The binder covers a patch of helices and adjoining loops on a bacterial enamine/imine deaminase, a surface where acidic and basic side chains mingle with small polar and hydrophobic ones. All structures and binding outcomes here are computed, and none has been measured.

The target sequence is: MSRRTVNASNAAAVGPYSHATWAGDLLFCSGQTPLDPSNGKLVDGNVADQTRQCFDNLFQVLEAAGLEPDDVVSVNVYLTDMDDFAQMNEIYATRFSSPYPARTTIGCASLPLGARIEIGLTAKRHS

The starting binder is an antibody Fv: VH: QVQLQESGPGLVKPSQTLSLTCTVSGGSITSSGYDWSWIRQPPGKGLEWIGVIYDNGITFYSPSLKSRVSISWDTSKNQFSLKLSSVTPADTAVYYCARSSRRRGPAAFDYWGQGTMVTVSS VL: QSALTQPPSVSGTPGQSVTISCAGANNNVGRYNSVSWYQQLPGTAPKLMIYKVSKRASGIPDRFSGSKSGNTASLTISGLQAEDEADYYCASRTSYDNAVFGTGTKLTVL

This is the structural model for those sequences.
């Protein structure tokens, strides 16, 4: 059975992966770095600016799948420096309304392109 | 029904700080899911977004103005305010406060104040 | 940030349909499904007409409709009425701004 994929038509180019894949009603979204899709570079700025861009990239994928932020059920946040948690969390709180999705936040050694943050998520369509 | 009203001086001298306040009634500026923005329109020209304060007090500013702009709030008075430093005649505009929601998206301002004209002149 | 490009003016006669285009820089319109349209009468604040490309704001008649194709959004006003004469602005988000507005279009009803 072939994978049912979602690729946002105007999002950044991807490697050997899709922006998201369906499993029943669940949408599994690939992790997004704070890449500006218009120029292929990480956005300038601090971790707050980069957190905002990660969500913008993910939400574009949700929209291509016909979903909204309220459909998100689980979020994974990856930071290269846990001292950035507070700034990340302040922006994170502006991206969702209560009740919030589940979340895991971890520190890692490095991220693609030297990014300070990467975010992935899983959403569910309701029928 | 939510209403927004701008207030502040209509005339500011060059190099000074422009300071405006938006008073919100019929709803709380801390209500979940709503964002509060300042937007300006120079006479005879288009609209320019300045910045936002979110329902948790975090601010975000247009890069073109970020070095000169500050947005703050006083939740006990249900007000949010704009300060724009080092003004020049190019900052002459009608200044609006406006609300958006995360559900409609950041570029969808459903309530606006009436606007207040600020002239920068010596 | 570069303004979104709109025609400076469009005109029509009562009962006709007119379309106002809004083209993004750096694929901003194509990338985001966040295009809004505003009507501005002289001396008043802008009024939200359309958001998320095609959704009408509360109380907006269905003769106002929005769409996009590629990096260009369109506002279509069918059954044109004299009261529709106004300035119209599009807006969309970018990576850096919550909203970048279009250059504006003056609609004249002949």
């Amino acid at each position: 059975m072939s994978r049912r994929t979602v690729n946002a038509s105007n999002a950044a180019a991807v490697g050997p992966y899709s922006h998201a894949t369906w499993a029943g009603d669940l949408l599994f979204c690939s992790g997004q770095t704070p890449l500006d899709p218009s120029n292929g570079k990480l956005v300038d700025g601090n971790v707050a600016d980069q957190t905002r861009q990660c969500f913008d990239n993910l939400f574009q994928v949700l929209e291509a799948a016909g979903l909204e932020p309220d459909d998100v059920v689980s979020v994974n946040v990856y930071l290269t420096d846990m001292d950035d948690f507070a700034q990340m969390n302040e922006i994170y709180a502006t991206r969702f309304s209560s009740p919030y999705p589940a979340r895991t936040t971890i520190g890692c050694a490095s991220l693609p392109l030297g990014a300070r943050i990467e975010i992935g998520l899983t959403a569910k369509r309701h029928s | 029904q939510v209403q927004l009203q701008e207030s502040g001086p209509g005339l500011v001298k060059p190099s000074q700080t422009l300071s405006l306040t938006c008073t919100v009634s019929g709803g709380s500026i801390t209500s979940s899911g709503y964002d509060w923005s300042w937007i300006r329109q120079p006479p005879g020209k288009g609209l320019e977004w300045i910045g936002v304060i979110y329902d948790n007090g975090i601010t975000f500013y247009s890069p073109s103005l970020k070095s000169r702009v500050s947005i703050s709030w006083d939740t006990s008075k249900n007000q949010f305010s704009l300060k724009l430093s080092s003004v020049t005649p190019a900052d002459t505009a009608v200044y609006y406060c406006a609300r958006s929601s995360r559900r409609r998206g950041p570029a969808a301002f459903d309530y606006w104040g009436q606007g207040t004209m600020v002239t920068v002149s010596s | 940030q570069s303004a979104l490009t709109q025609p400076p003016s469009v005109s029509g006669t009562p009962g006709q349909s007119v379309t106002i285009s809004c083209a993004g820089a750096n694929n901003n319109v194509g990338r985001y499904n966040s295009v809004s349209w505003y009507q501005q009468l002289p001396g008043t604040a802008p009024k939200l007409m359309i958001y998320k490309v095609s959704k009408r704001a509360s109380g907006i008649p269905d003769r106002f409709s929005g769409s996009k194709s590629g990096n260009t959004a369109s506002l279509t006003i069918s059954g044109l009425q004299a009261e529709d004469e106004a300035d119209y602005y599009c807006a969309s988000r970018t990576s850096y701004d919550n909203a970048v507005f279009g250059t504006g279009t003056k609609l004249t009803v002949l």

Numbering runs sequentially along each chain and follows no antibody scheme. Binder residues are marked heavy or light, and all others belong to the target. Each design is built on and compared with the reference, the best design so far, which at first is the starting Fv.

What does light Y96K, in CDR-L3, do to the starting design? Predicted binding is greatly improved. The start has no reliable placement on the target, so the tyrosine's contacts are unknown. Light K96 lies against target D49 and forms a salt bridge with it, a pairing that seems to outweigh the nearby positive charge of target R52. This design becomes the reference.

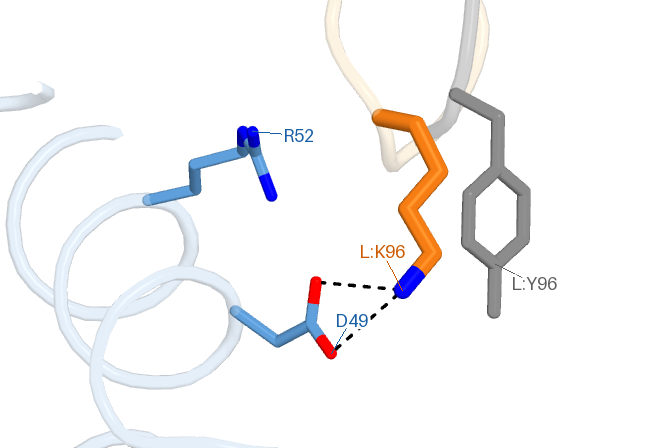
Light Y96K beside target D49 and R52, with the old binder laid onto the new pose, the old side chain gray, the new one orange and target residues blue. The close-ups each come from a single predicted structure, whose polar contacts are dashed; a bond that most other predictions lack is treated as absent in the text.

How does heavy D35N + light S95N, in CDR-H1 and CDR-L3, compare? It comes out ahead in the prediction, and both substitutions are kept. Heavy position 35 has no lasting target contact before or after, and light N95 only grazes target R52, as the serine does. Elsewhere, heavy R102 gains packing against target F96. The benefit may be indirect, and neither substitution can be credited alone.

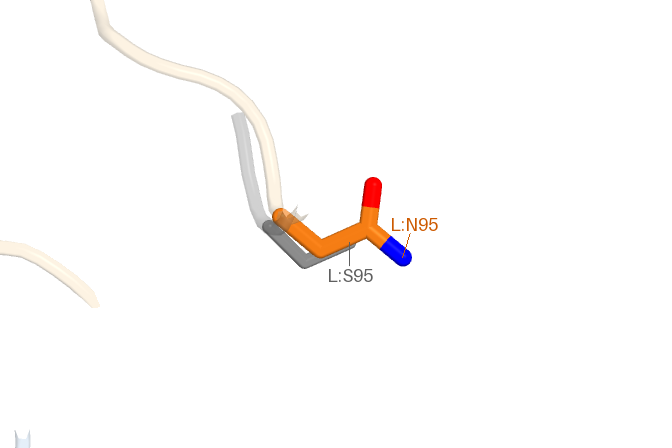
Light S95N, with no target residue near enough to draw.

What follows from heavy F60I + heavy R103E, in CDR-H2 and CDR-H3? Computed binding goes down sharply, so the reference stands. There, heavy F60 rests on target I91 and T94, and heavy R103 forms a salt bridge with target E68. The variant cannot be placed with confidence. Putting an acid opposite E68 is a plausible cause, though the ring is lost at the same time.

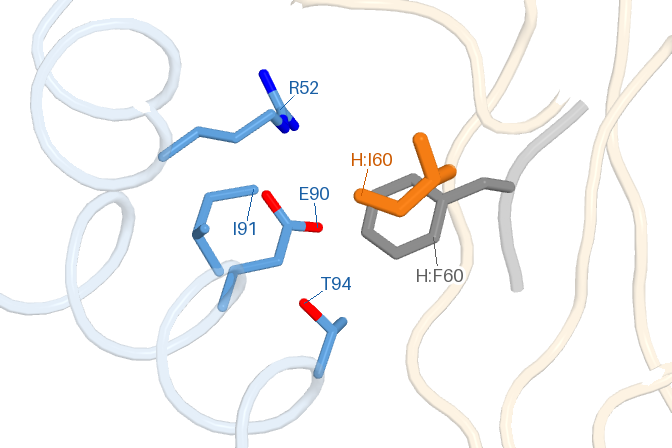
Heavy F60I with target R52, E90, I91 and T94.

How does heavy R102P fare in CDR-H3? It is far inferior by the score and is discarded. Heavy R102 lies along target T94 through S97, hydrogen bonding to S97 and to the backbone of T94 and F96. With proline, no dependable pose emerges. Proline has neither arginine's reach nor its hydrogen bond donors, and it constrains the loop, any of which could explain the loss.

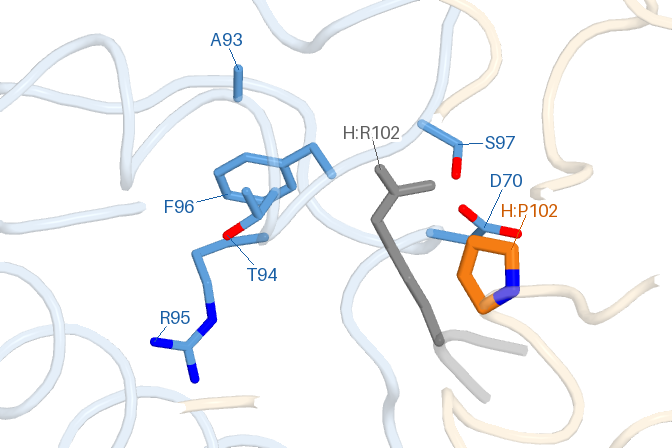
Heavy R102P with target D70 and A93 through S97.

What is the effect of light R31T, in CDR-L1? It is predicted to weaken binding greatly, and the arginine stays. Light R31 makes a salt bridge with target D36 and a hydrogen bond to Q53, whereas threonine merely brushes Q60. A new hydrogen bond from light N33 to target E63 apparently cannot replace what the long, positive side chain provides.

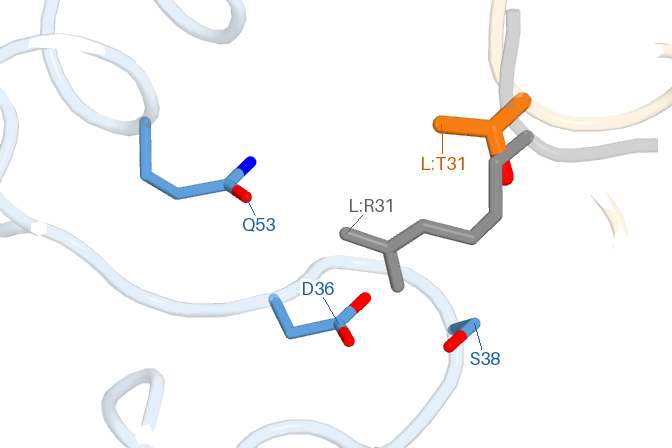
Light R31T with target D36, S38 and Q53.

Where does heavy F60Y + light K96Q land? It comes out behind in the prediction and is dropped. Heavy Y60 keeps the phenylalanine's packing against target T94 but loses I91. Light Q96 gives up the salt bridge and packing with target D49 and only skims R52. Losing that charge pair probably costs more than relieving the repulsion from R52 gains, but the two substitutions are not separated.

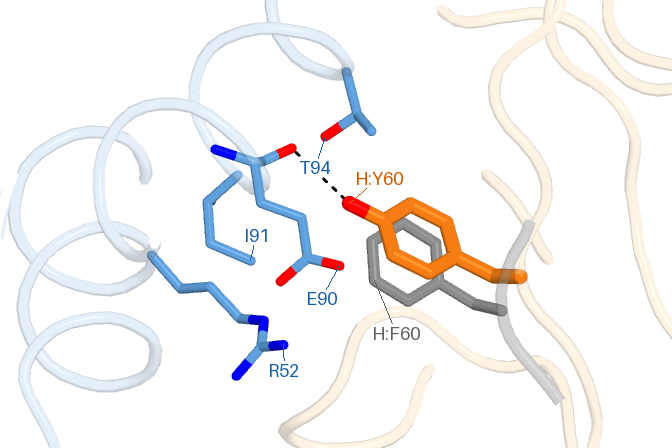
Heavy F60Y with target R52, E90, I91 and T94.

What happens with heavy P106L, in CDR-H3? Predicted binding is essentially unchanged, and the reference keeps its proline. Neither residue makes a persistent contact with the target, and the loop does not seem to depend on proline's rigidity here.

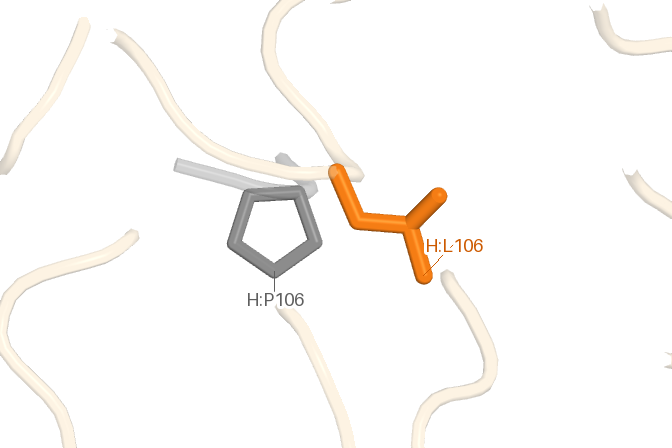
Heavy P106L, with no target residue within drawing range.

How does heavy Y54R + light D97E, in CDR-H2 and CDR-L3, turn out? Predicted binding is much reduced, and neither substitution is kept. In the reference, heavy Y54 sits against target T94, while light D97 forms salt bridges with target R52 and R95. The variant has no trustworthy pose. Arginine replaces an aromatic packing surface with a flexible, charged chain, and glutamate's extra carbon may misplace the acid between its partners. Either or both could be responsible.

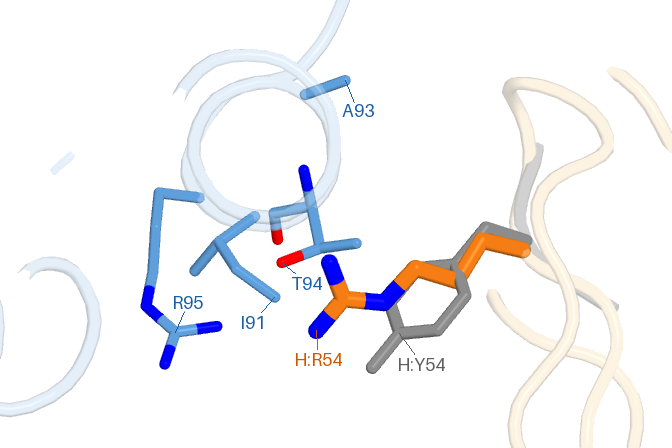
Heavy Y54R, laid onto the earlier design's pose, with target I91, A93, T94 and R95.

What about heavy I58T + heavy R102S, in CDR-H2 and CDR-H3? This design falls far behind in the prediction, leaving the reference in place. Heavy I58 ordinarily leans on target E90, and heavy R102 runs along T94 through S97, but the variant finds no convincing placement. Serine is too short to span that stretch. A second large loss on replacing heavy R102 suggests that its side chain matters, although heavy I58T may contribute.

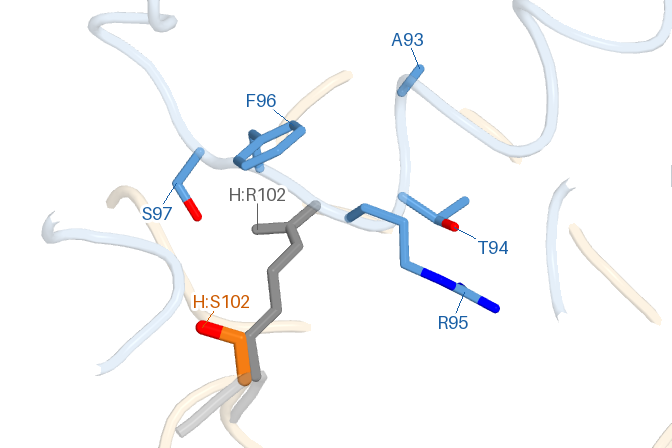
Heavy R102S, laid onto the earlier design's pose, with target A93 through S97.

What does light N95Q bring to CDR-L3? Computed binding stays about level, so asparagine remains. Light N95 just reaches target R52, and the longer glutamine also brushes V43, D44 and D49. Such glancing contacts, without a hydrogen bond or firm packing, appear to add little.

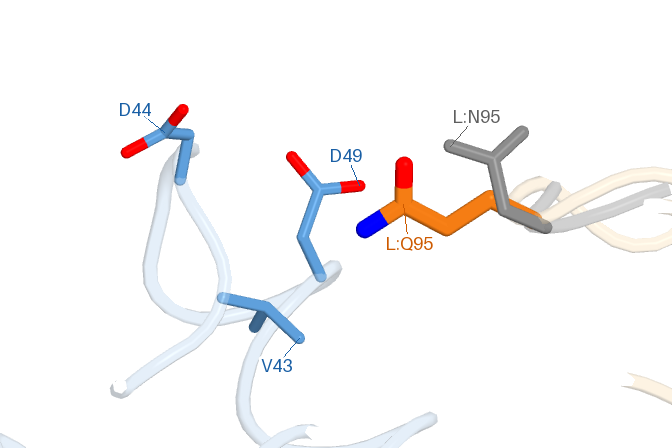
Light N95Q with target V43, D44 and D49.

How does heavy S32K, in CDR-H1, measure up? It roughly ties with the reference by the score and is not adopted. Like serine, lysine hydrogen bonds to the backbone of target S98. It also packs against S97 and S98, and heavy D55 gains a hydrogen bond to S97. The added contacts yield no clear advantage, perhaps because holding a flexible lysine in place has its own cost.

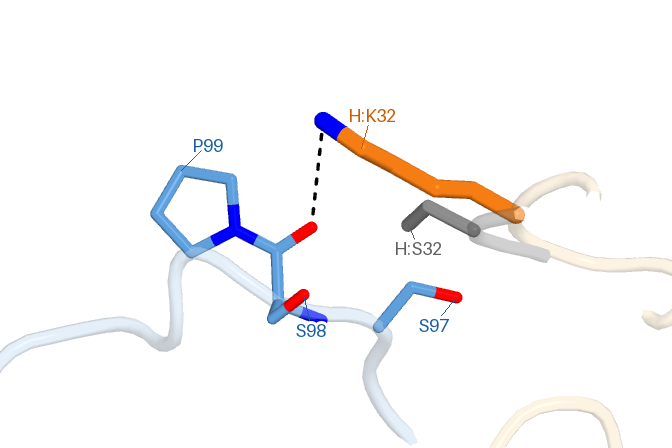
Heavy S32K with target S97, S98 and P99.

What does heavy F60V do on its own? Predicted binding is about unchanged, and the reference holds. Valine loses the ring's packing against target I91 and T94, while heavy D55 gains a hydrogen bond to S97 and heavy I58 settles against A93, possibly in compensation. The ring thus looks dispensable. This points toward heavy R103E and light K96Q in the earlier paired losses, although isoleucine and tyrosine need not behave like valine.

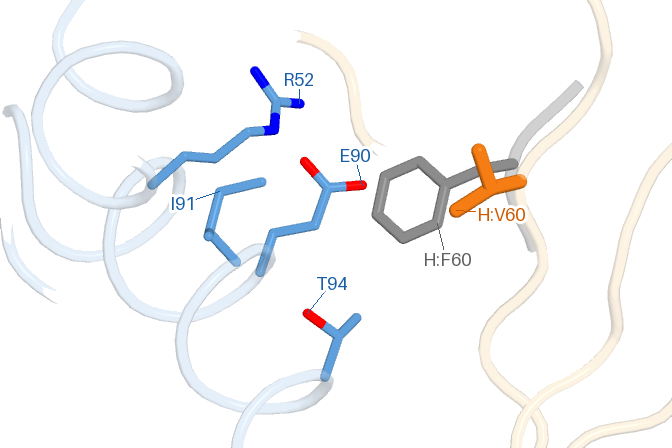
Heavy F60V with target R52, E90, I91 and T94.

What comes of heavy S100G + heavy S101N, in CDR-H3? Computed binding goes up, making this the new reference. Neither position holds a steady target contact before or after, but their neighbors shift. Heavy R102 gains a salt bridge with target D70 and loses its hydrogen bond to the T94 backbone. Heavy R103 loses its bridge to E68 and in this design pairs with D70. Glycine and asparagine both tolerate unusual backbone angles, so the pair may reshape the loop and redirect its arginines. Their separate shares are unknown.

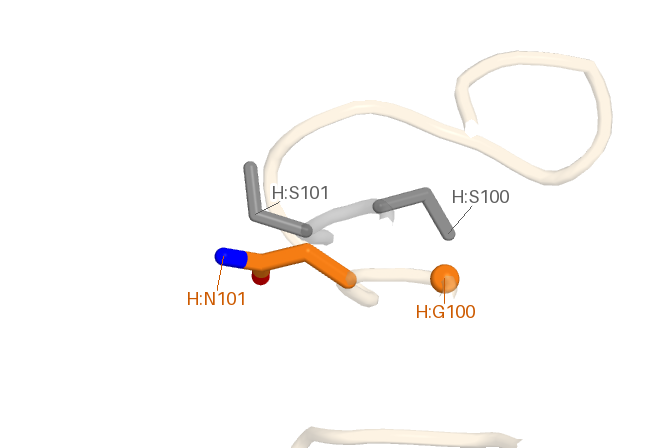
Heavy S100G + heavy S101N, with no target residue close enough to show.

How does heavy S32V perform in CDR-H1? It is inferior by the score, so serine stays. Heavy S32 packs against target S98 and hydrogen bonds to its backbone, whereas valine makes only faint contact with S97 and S98. Since the larger lysine keeps that bond and is tolerated in the previous reference, the lost bond is a likelier cause than size alone.

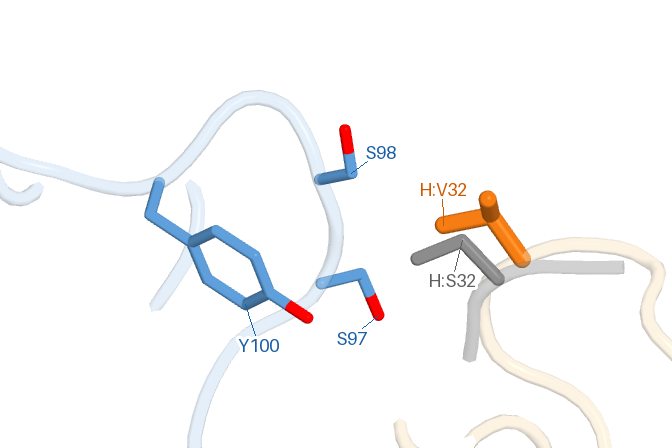
Heavy S32V with target S97, S98 and Y100.

The best design overall carries heavy D35N + heavy S100G + heavy S101N + light S95N + light Y96K. Its interface is confidently modelled, and its predicted binding is far better than that of the start.

Its sequence is: VH: QVQLQESGPGLVKPSQTLSLTCTVSGGSITSSGYNWSWIRQPPGKGLEWIGVIYDNGITFYSPSLKSRVSISWDTSKNQFSLKLSSVTPADTAVYYCARGNRRRGPAAFDYWGQGTMVTVSS VL: QSALTQPPSVSGTPGQSVTISCAGANNNVGRYNSVSWYQQLPGTAPKLMIYKVSKRASGIPDRFSGSKSGNTASLTISGLQAEDEADYYCASRTNKDNAVFGTGTKLTVL

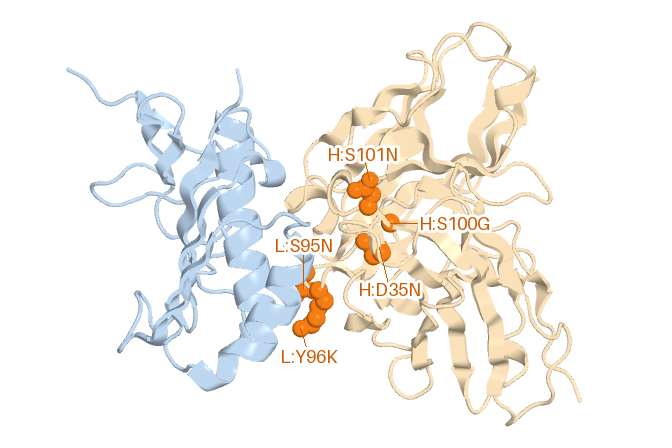
The whole final complex, with the target pale blue, the binder pale orange and side chains that differ from the start as orange spheres.

Against this target, the predictions favor complementary charges. On the light chain, that means lysine at 96 for target D49 and arginine at 31 for D36, each supported by a single substitution. Light D97 bridges target R52 and R95 but is changed only in a pair, and light R93 meets D56 but is untested. On the heavy chain, they favor arginine at 102 to reach target D70 and lie along R95 through S97, arginine at 103 for D70, and a residue at 32 that can hydrogen bond to the S98 backbone.

Heavy Y54, I58 and F60 add packing against target T94, E90 and I91, respectively, though valine serves about as well at heavy 60. Positions with little or no target contact can also help, probably through loop shape. The predictions argue against shortening the interface arginines at light 31 and heavy 102 or putting valine at heavy 32 and, less directly, against neutralizing light K96 or reversing the charge of heavy R103.